Nanobody variants against a toxin-like domain protein from Cyprinodontiformes

The starting design is a 119-residue nanobody (VHH) that takes up no well-defined position on its target, a snake toxin/toxin-like domain-containing protein from Cyprinodontiformes. All structures and binding outcomes described here are computational estimates, and none has been measured.

Target sequence, possibly a single domain of the protein: MRTVILAVLVFLLISQNEALRCYCGGKRRCSSSIETCVGSDSVCISASFYGVPNPFYFKGCYRERDCRTVNYPGISSASCCHSDLCNR

Starting nanobody sequence: QVQLQESGGGLVQAGGSLRLSCAASGSISSFFLIGWYRQAPGKEREFVAAIFGNGTTPYRDSVKGRFTISRDNAKNTVYLQMNSLKPEDTAVYYCAALAFGGNRADTYWGQGTQVTVSS

This is the structural model for those sequences.
Amino acid sequence: MRTVILAVLVFLLISQNEALRCYCGGKRRCSSSIETCVGSDSVCISASFYGVPNPFYFKGCYRERDCRTVNYPGISSASCCHSDLCNR
Amino acid sequence: QVQLQESGGGLVQAGGSLRLSCAASGSISSFFLIGWYRQAPGKEREFVAAIFGNGTTPYRDSVKGRFTISRDNAKNTVYLQMNSLKPEDTAVYYCAALAFGGNRADTYWGQGTQVTVSS
């Protein structure tokens, strides 16, 4: 009883600290509509390329340090966020 | 995975020209765009020019008409021809690529090449 309860509590704590999940979509290779991020520096991105002949978007896991680099004046905008499934 | 190496920087007088090269190594199977950013001391890194897979070439307003971006697919290399250079163009120039590979989109950066324009 005590050992099983402790194992369950440790498992729950580990699960609560697991990788960020993001919506995955648009011009991105998605195996599902939700993507689990790899790495502690991950954020969820939502990027829109509106200033090109064929507008598109993409959503998914991204490196936090690269968020601003997806903003091309007159071409694209992007937002990044840090909580589960925040990039609707 | 994607490795980018810039070259062609240097010291040039105002009104002069330089041609920067960005050679990509490794596999670029989902390369969406590649372009140039620059950063002067004490300033934020800023967009200069990009070339998209469909040939679209956006430019920063301050460089339009002076800079030309182009791509040689056979050499897997992108060029930035910089004409009519001004002292305010002095910066470290970085090549960057946006690729859709693996399970996430990533931006890849080169190490930078210094461009110095003297008056």

Residues are numbered sequentially along each chain, without an antibody numbering scheme. Each mutant is made from and compared with the current lead, which at first is the starting design.

(1) With Leu33Trp, in CDR1, predicted binding is essentially unchanged. The edit replaces a branched aliphatic side chain with a large aromatic one. Neither version of the nanobody can be placed reliably on the target, so the added hydrophobic bulk does not appear sufficient to define an interface.

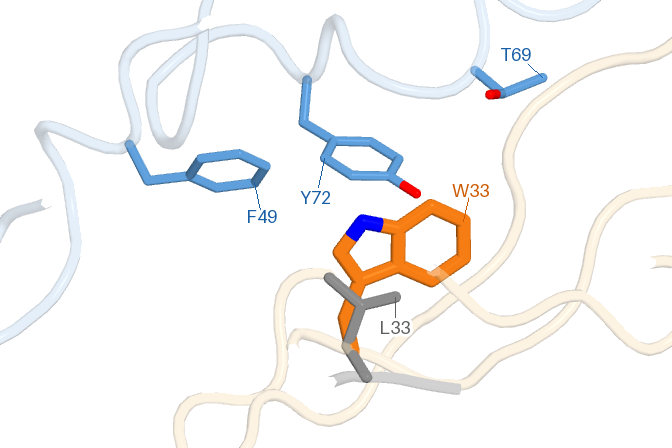
Leu33Trp is shown with target Phe49, Thr69 and Tyr72, with the old side chain in gray, the new one in orange and target residues in blue. The close-ups each come from a single predicted structure, whose polar contacts are dashed; the text goes by what most predictions agree on, which may be fewer bonds.

(2) The CDR3 edit Asp106Glu is predicted to be harmless, but brings no gain. Glutamate keeps the negative charge and carries it one methylene farther from the backbone. The binding mode is uncertain with either residue, and the starting design remains the current lead.

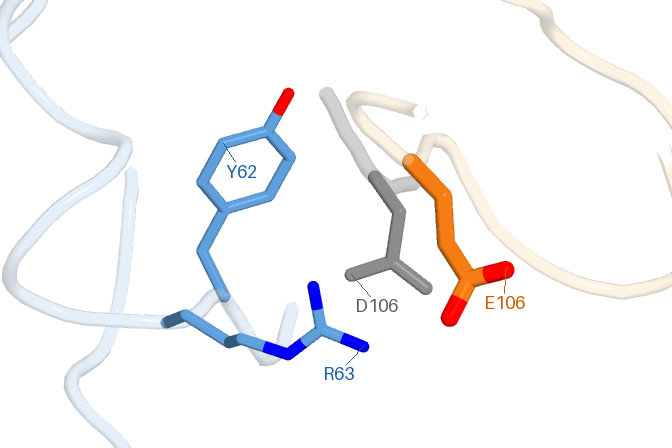
Asp106Glu is shown with target Tyr62 and Arg63.

(3) Asn103Ser and Asp106Ser together leave predicted affinity about where it was. Both CDR3 side chains become smaller while staying polar, and the loop loses a negative charge. The mutant still has no settled orientation from which contacts could be read.

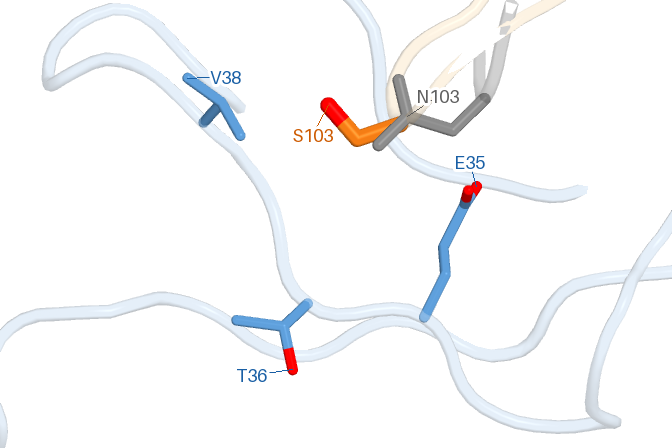
Asn103Ser appears with target Glu35, Thr36 and Val38.

(4) When Leu98Ile is combined with Asp106Glu, predicted binding is about the same. These CDR3 edits are conservative, one moving the branch point of a hydrophobic side chain and the other lengthening an acidic one. The complex remains poorly defined.

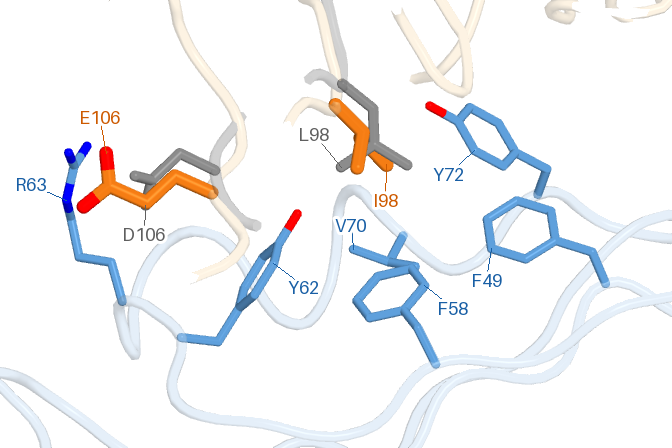
Leu98Ile and Asp106Glu are drawn with target Phe49, Phe58, Tyr62, Arg63, Val70 and Tyr72.

(5) Arg104Ala is predicted to be neutral. It removes a long, positively charged side chain from CDR3, yet the nanobody gains no dependable placement. That charge is therefore unlikely to be the only obstacle to a defined interface.

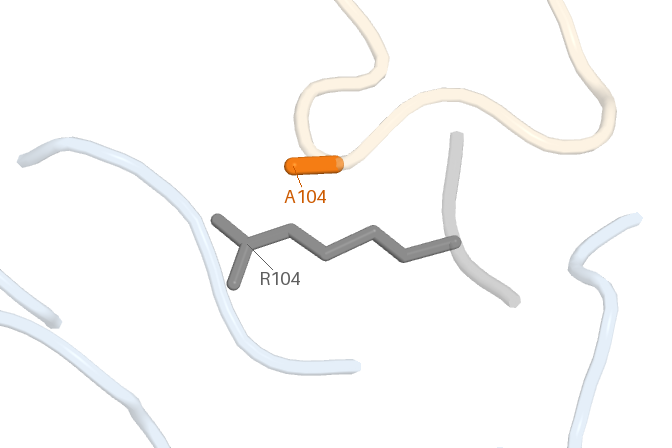
Arg104Ala is shown with the old binder overlaid on the new pose and no target residue near enough to draw.

(6) The mutant carrying Phe32His and Gly102Ser has much the same predicted affinity as the current lead. Histidine puts a more polar ring in CDR1, and serine gives CDR3 somewhat less backbone freedom than glycine. No reliable contacts can be assigned at either position, before or after.

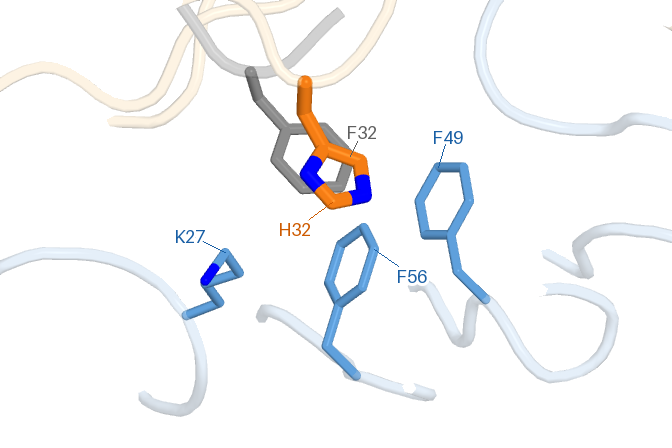
Phe32His is shown with target Lys27, Phe49 and Phe56.

(7) Gly102Tyr with Asp106Tyr leaves predicted binding effectively unchanged. Tyrosine is common in antibody interfaces because it can both pack and form hydrogen bonds, but adding it at these CDR3 positions does not anchor the nanobody. No edit has been carried forward so far.

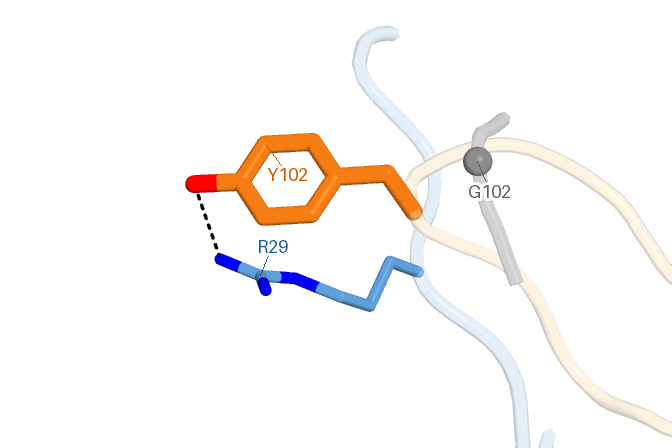
Gly102Tyr appears with target Arg29, with the old binder overlaid on the new pose.

(8) With Leu33Pro and Phe100Leu, predicted binding is greatly improved. The nanobody now adopts a well-defined pose, in which Pro33 of CDR1 rests against target Phe49 and Tyr72, and Leu100 of CDR3 meets target Phe58. Proline offers a compact nonpolar ring that suits aromatic neighbors, and it also restricts the loop backbone. Leucine may fit beside target Phe58 more readily than the larger, flat phenylalanine. Because the edits arrive together, the gain cannot be assigned to either alone. Both are kept, and this mutant becomes the current lead.

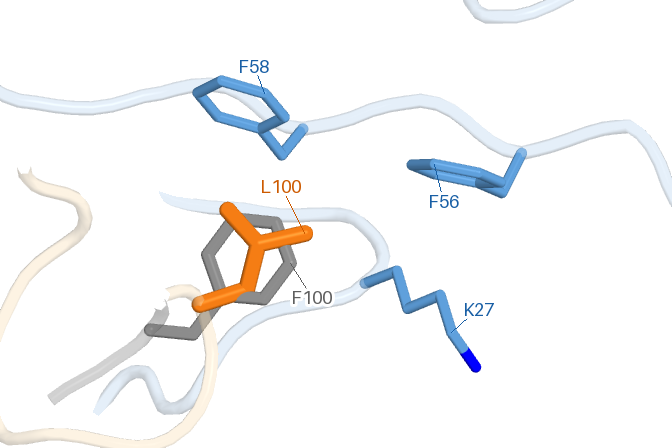
Phe100Leu is shown with target Lys27, Phe56 and Phe58.

(9) Leu98Val together with Arg104Lys gives lower predicted affinity. In the current lead, Leu98 lies against target Phe58 and Tyr62, whereas the shorter valine only grazes target Tyr62, Thr69, Val70 and Tyr72. Binder Arg104 sits near the similarly charged target Arg63, and its lysine replacement contacts target Arg28 instead. Elsewhere, binder Phe31 gains contact with target Phe56, and binder Thr56 with target Ile75. Looser packing at position 98 plausibly outweighs these additions, although the lysine may also contribute. Neither edit is kept.

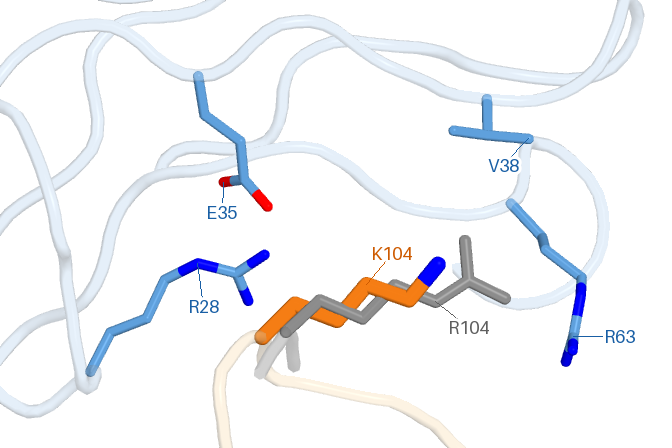
Arg104Lys is drawn with target Arg28, Glu35, Val38 and Arg63.

(10) The pair Leu100Tyr and Asp106Leu is predicted to be harmful. Position 100 gives up its contact with target Phe58 and lies against target Arg28. Leu106 packs beside target Arg63 and removes the negative charge that Asp106 holds near target Asp66. Other CDR3 contacts shift as well. Binder Asn103 gains a hydrogen bond to the backbone of target Thr36 and a contact with target Val38, while binder Ala105 bonds backbone to backbone with target Cys61. The backbone hydrogen bonds from binder Asn103 to target Arg28 and from binder Thr107 to target Tyr62 disappear. The rearranged loop seems to lose more than it gains, though the roles of the two edits cannot be separated. The current lead stands.

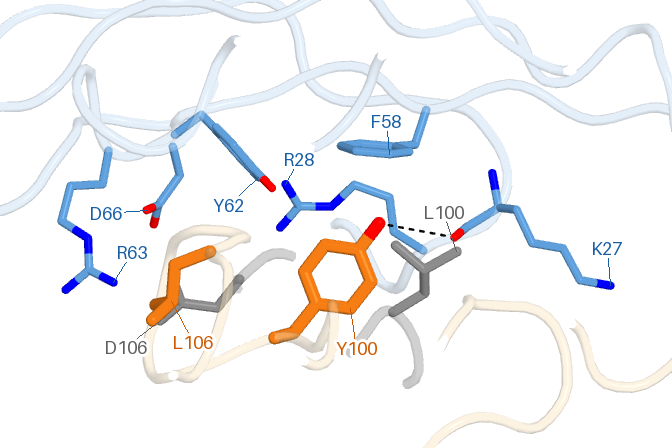
Leu100Tyr and Asp106Leu are shown with target Lys27, Arg28, Phe58, Tyr62, Arg63 and Asp66, with the old binder overlaid on the new pose.

(11) Phe52Asn, in CDR2, reduces predicted binding. The phenylalanine ring spans a hydrophobic patch formed by target Phe49, Val52, Tyr72 and Ile75, whereas asparagine retains only the contact with Ile75. A small polar amide is a poor cover for such a surface, so this single edit points to a need for nonpolar bulk here. Phe52 is retained.

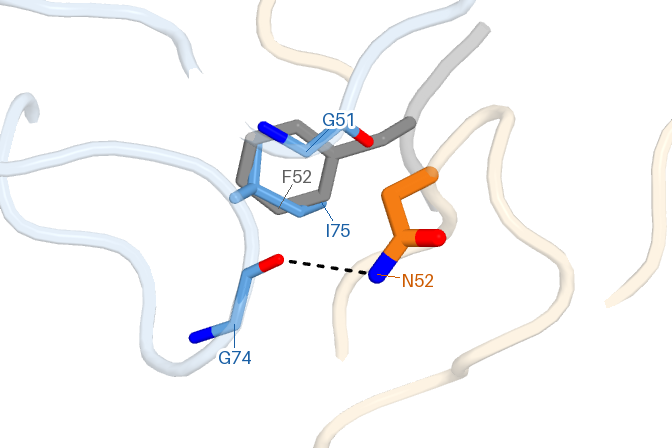
Phe52Asn appears with target Gly51, Gly74 and Ile75, with the old binder overlaid on the new pose.

(12) For Arg104Asn, predicted affinity is lower. The edit removes the positive charge near target Arg63, and the asparagine makes contact with target Arg28. However, binder Leu98 and Ala105 both lose their packing against target Tyr62, and the backbone of binder Asn103 loses its hydrogen bond to target Arg28. Relieving an apparent repulsion thus seems to come at the cost of how the rest of CDR3 is seated. Arg104 stays in the current lead.

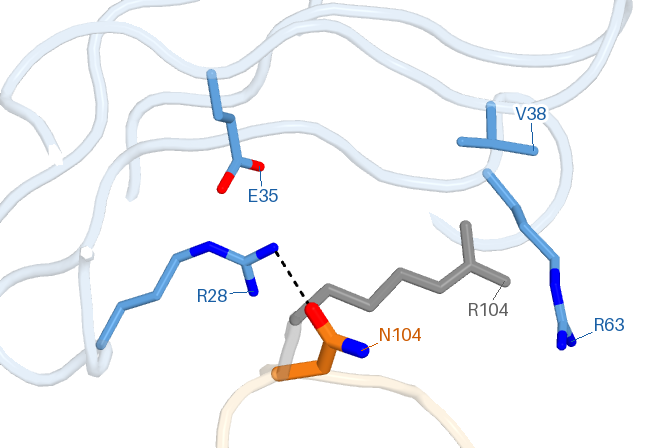
Arg104Asn is shown with target Arg28, Glu35, Val38 and Arg63.

(13) Gly102Tyr combined with Thr107Tyr is predicted to be very harmful. In the current lead, Gly102 only brushes target Arg29, but Thr107 is closely engaged. It hydrogen-bonds to target Tyr62 through its backbone and to target Tyr62 and Thr69 through its side chain, and it packs against target Asp66 and Thr69. With both tyrosines present, the nanobody no longer has a reliable pose. A large ring may not fit where the threonine sits, and replacing glycine may also strain the loop, but this mutant cannot distinguish between the two. It is discarded.

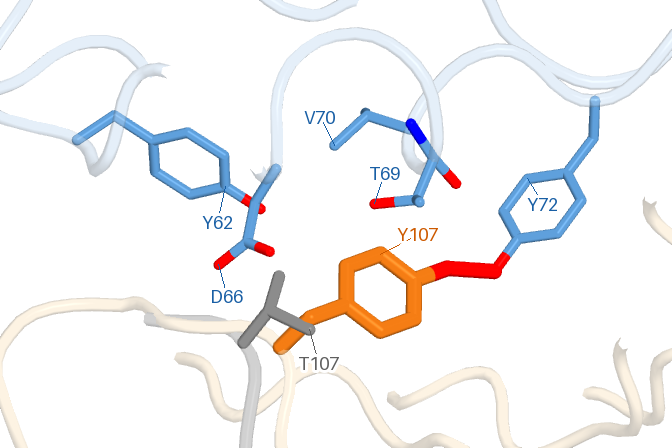
Thr107Tyr is drawn with target Tyr62, Asp66, Thr69, Val70 and Tyr72.

(14) With Pro33Ser and Gly101Leu, predicted binding is sharply reduced. Before the edits, Pro33 sits against target Phe49 and Tyr72, and Gly101 makes only glancing contact with target Arg29. After them, the placement of the whole nanobody is uncertain. Serine lacks both the nonpolar ring and the rigidity of proline, which would fit with proline contributing to the gain in mutant 8. A bulky leucine in place of glycine could equally disturb CDR3, so the cause is unresolved. Neither edit is carried forward.

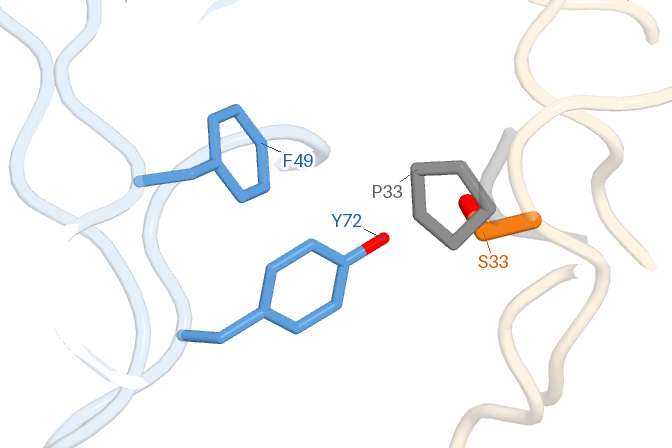
Pro33Ser is shown with target Phe49 and Tyr72.

(15) Asp106Gly leaves predicted binding roughly unchanged. The negative charge near target Asp66 is gone, and the glycine has only marginal contact with target Tyr62. Binder Phe32 gains packing against target Lys27, as does binder Thr56 against target Ile75. In exchange, binder Leu98 loses contact with target Phe58, and the hydrogen bonds from binder Tyr37 to target Tyr72 and from the backbone of binder Asn103 to target Arg28 are lost. The gains and losses appear to cancel, and the current lead keeps Asp106.

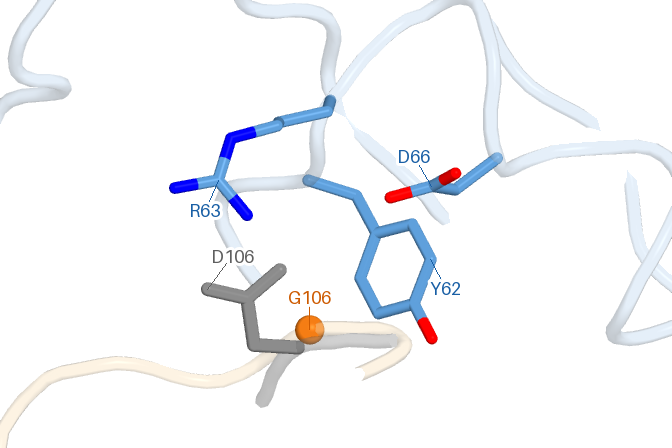
Asp106Gly appears with target Tyr62, Arg63 and Asp66.

(16) Asn103Thr is predicted to be helpful. Both residues hydrogen-bond to target Arg28 through the backbone, and the only other change is the loss of the hydrogen bond between binder Tyr37 and target Tyr72. The contacts therefore do not explain the gain. One possibility is that the β-branched threonine favors a CDR3 conformation suited to the target. The edit is kept, and this mutant becomes the current lead.

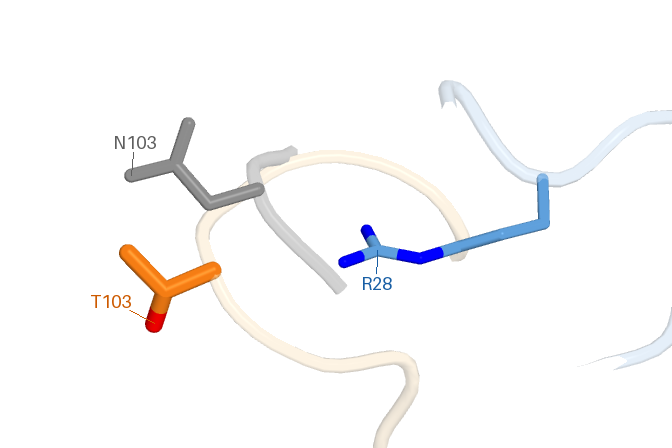
Asn103Thr is shown with target Arg28.

(17) With Phe32Val, predicted affinity is higher. Phe32 has no persistent contact with the target, whereas the smaller valine settles against target Phe49 and Phe56. Binder Tyr37 recovers its hydrogen bond to target Tyr72, and binder Thr107 gains packing against target Thr69 relative to mutant 16. The backbones of binder Leu100, Gly101 and Gly102 lose their hydrogen bonds to target Arg28. A compact hydrophobic side chain probably lets CDR1 fit the aromatic surface well enough to outweigh those losses. This mutant takes over as the current lead.

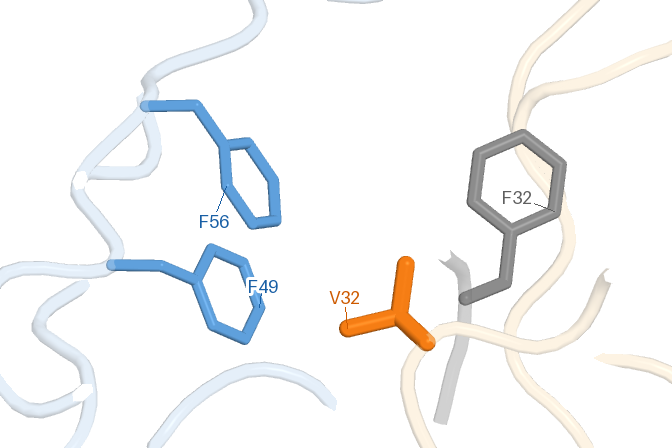
Phe32Val is drawn with target Phe49 and Phe56.

(18) Thr107Tyr on its own makes predicted affinity much lower. The threonine hydrogen-bonds to target Tyr62 and Thr69 and fits against Asp66 and Thr69 of the target helix, whereas the tyrosine mutant cannot be placed with confidence. Tyrosine also has a hydroxyl, but carries it at the far end of a ring that is probably too large for this site. The result suggests that this edit alone could account for the loss in mutant 13. Thr107 is retained.

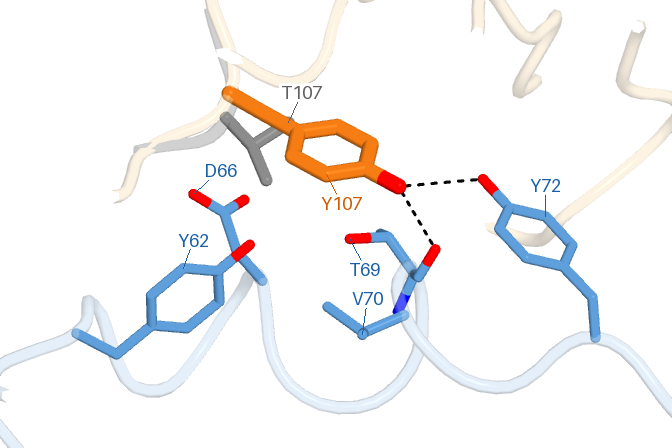
Thr107Tyr is shown with target Tyr62, Asp66, Thr69, Val70 and Tyr72.

The best design overall is mutant 17, which differs from the start by Phe32Val, Leu33Pro, Phe100Leu and Asn103Thr. Its predicted binding is greatly improved over the starting design, and its interface is modelled with confidence.

Final nanobody sequence: QVQLQESGGGLVQAGGSLRLSCAASGSISSFVPIGWYRQAPGKEREFVAAIFGNGTTPYRDSVKGRFTISRDNAKNTVYLQMNSLKPEDTAVYYCAALALGGTRADTYWGQGTQVTVSS

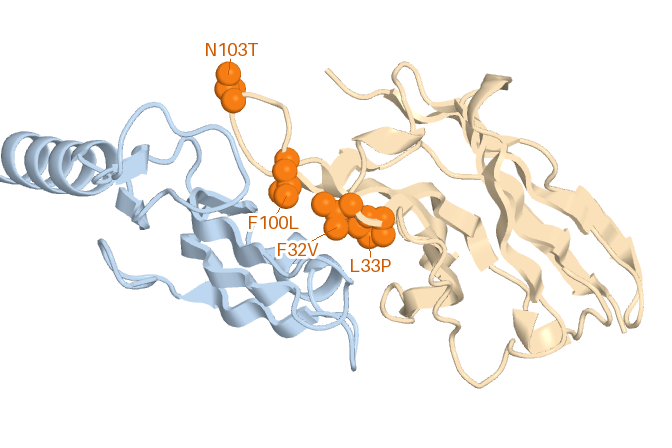
The whole final complex is shown with the target in pale blue, the binder in pale orange and the side chains that differ from the start as orange spheres.

Against this target, the predictions favor a binder that covers the aromatic surface of Phe49, Phe56, Phe58, Tyr62 and Tyr72 with nonpolar side chains of matching size. In CDR1 these are compact, with Val32 against target Phe49 and Phe56, and Pro33 against target Tyr72. CDR2 benefits from the larger ring of Phe52, which reaches target Phe49, Tyr72 and Ile75. In CDR3, Leu98, Leu100 and Ala105 gather around target Phe58, and Leu98 and Ala105 also cover target Tyr62.

Among the polar contacts, the predictions most clearly favor a small hydrogen-bonding residue at binder position 107, where threonine engages target Tyr62 and Thr69. Threonine is also preferred to asparagine at position 103. Binder Asp106 forms a salt bridge with target Arg63 in the final model but remains near target Asp66, and an earlier lead tolerates glycine there. The framework adds contacts that no edit tests directly, including hydrogen bonds from Tyr37 to target Tyr72 and from Trp109 to target Asp66, and a salt bridge from Glu44 to target Arg68.

The predictions disfavor a bulky ring at binder position 107, a small polar residue at 52, and asparagine in place of Arg104, even though that edit removes a like-charge pairing. Valine at 98, tyrosine at 100, serine at 33 and leucine at 101 also call for caution, although each is seen only alongside another edit. Overall, predicted binding responds better to side chains that fit the aromatic surface and keep CDR3 seated than to added bulk or the removal of charge.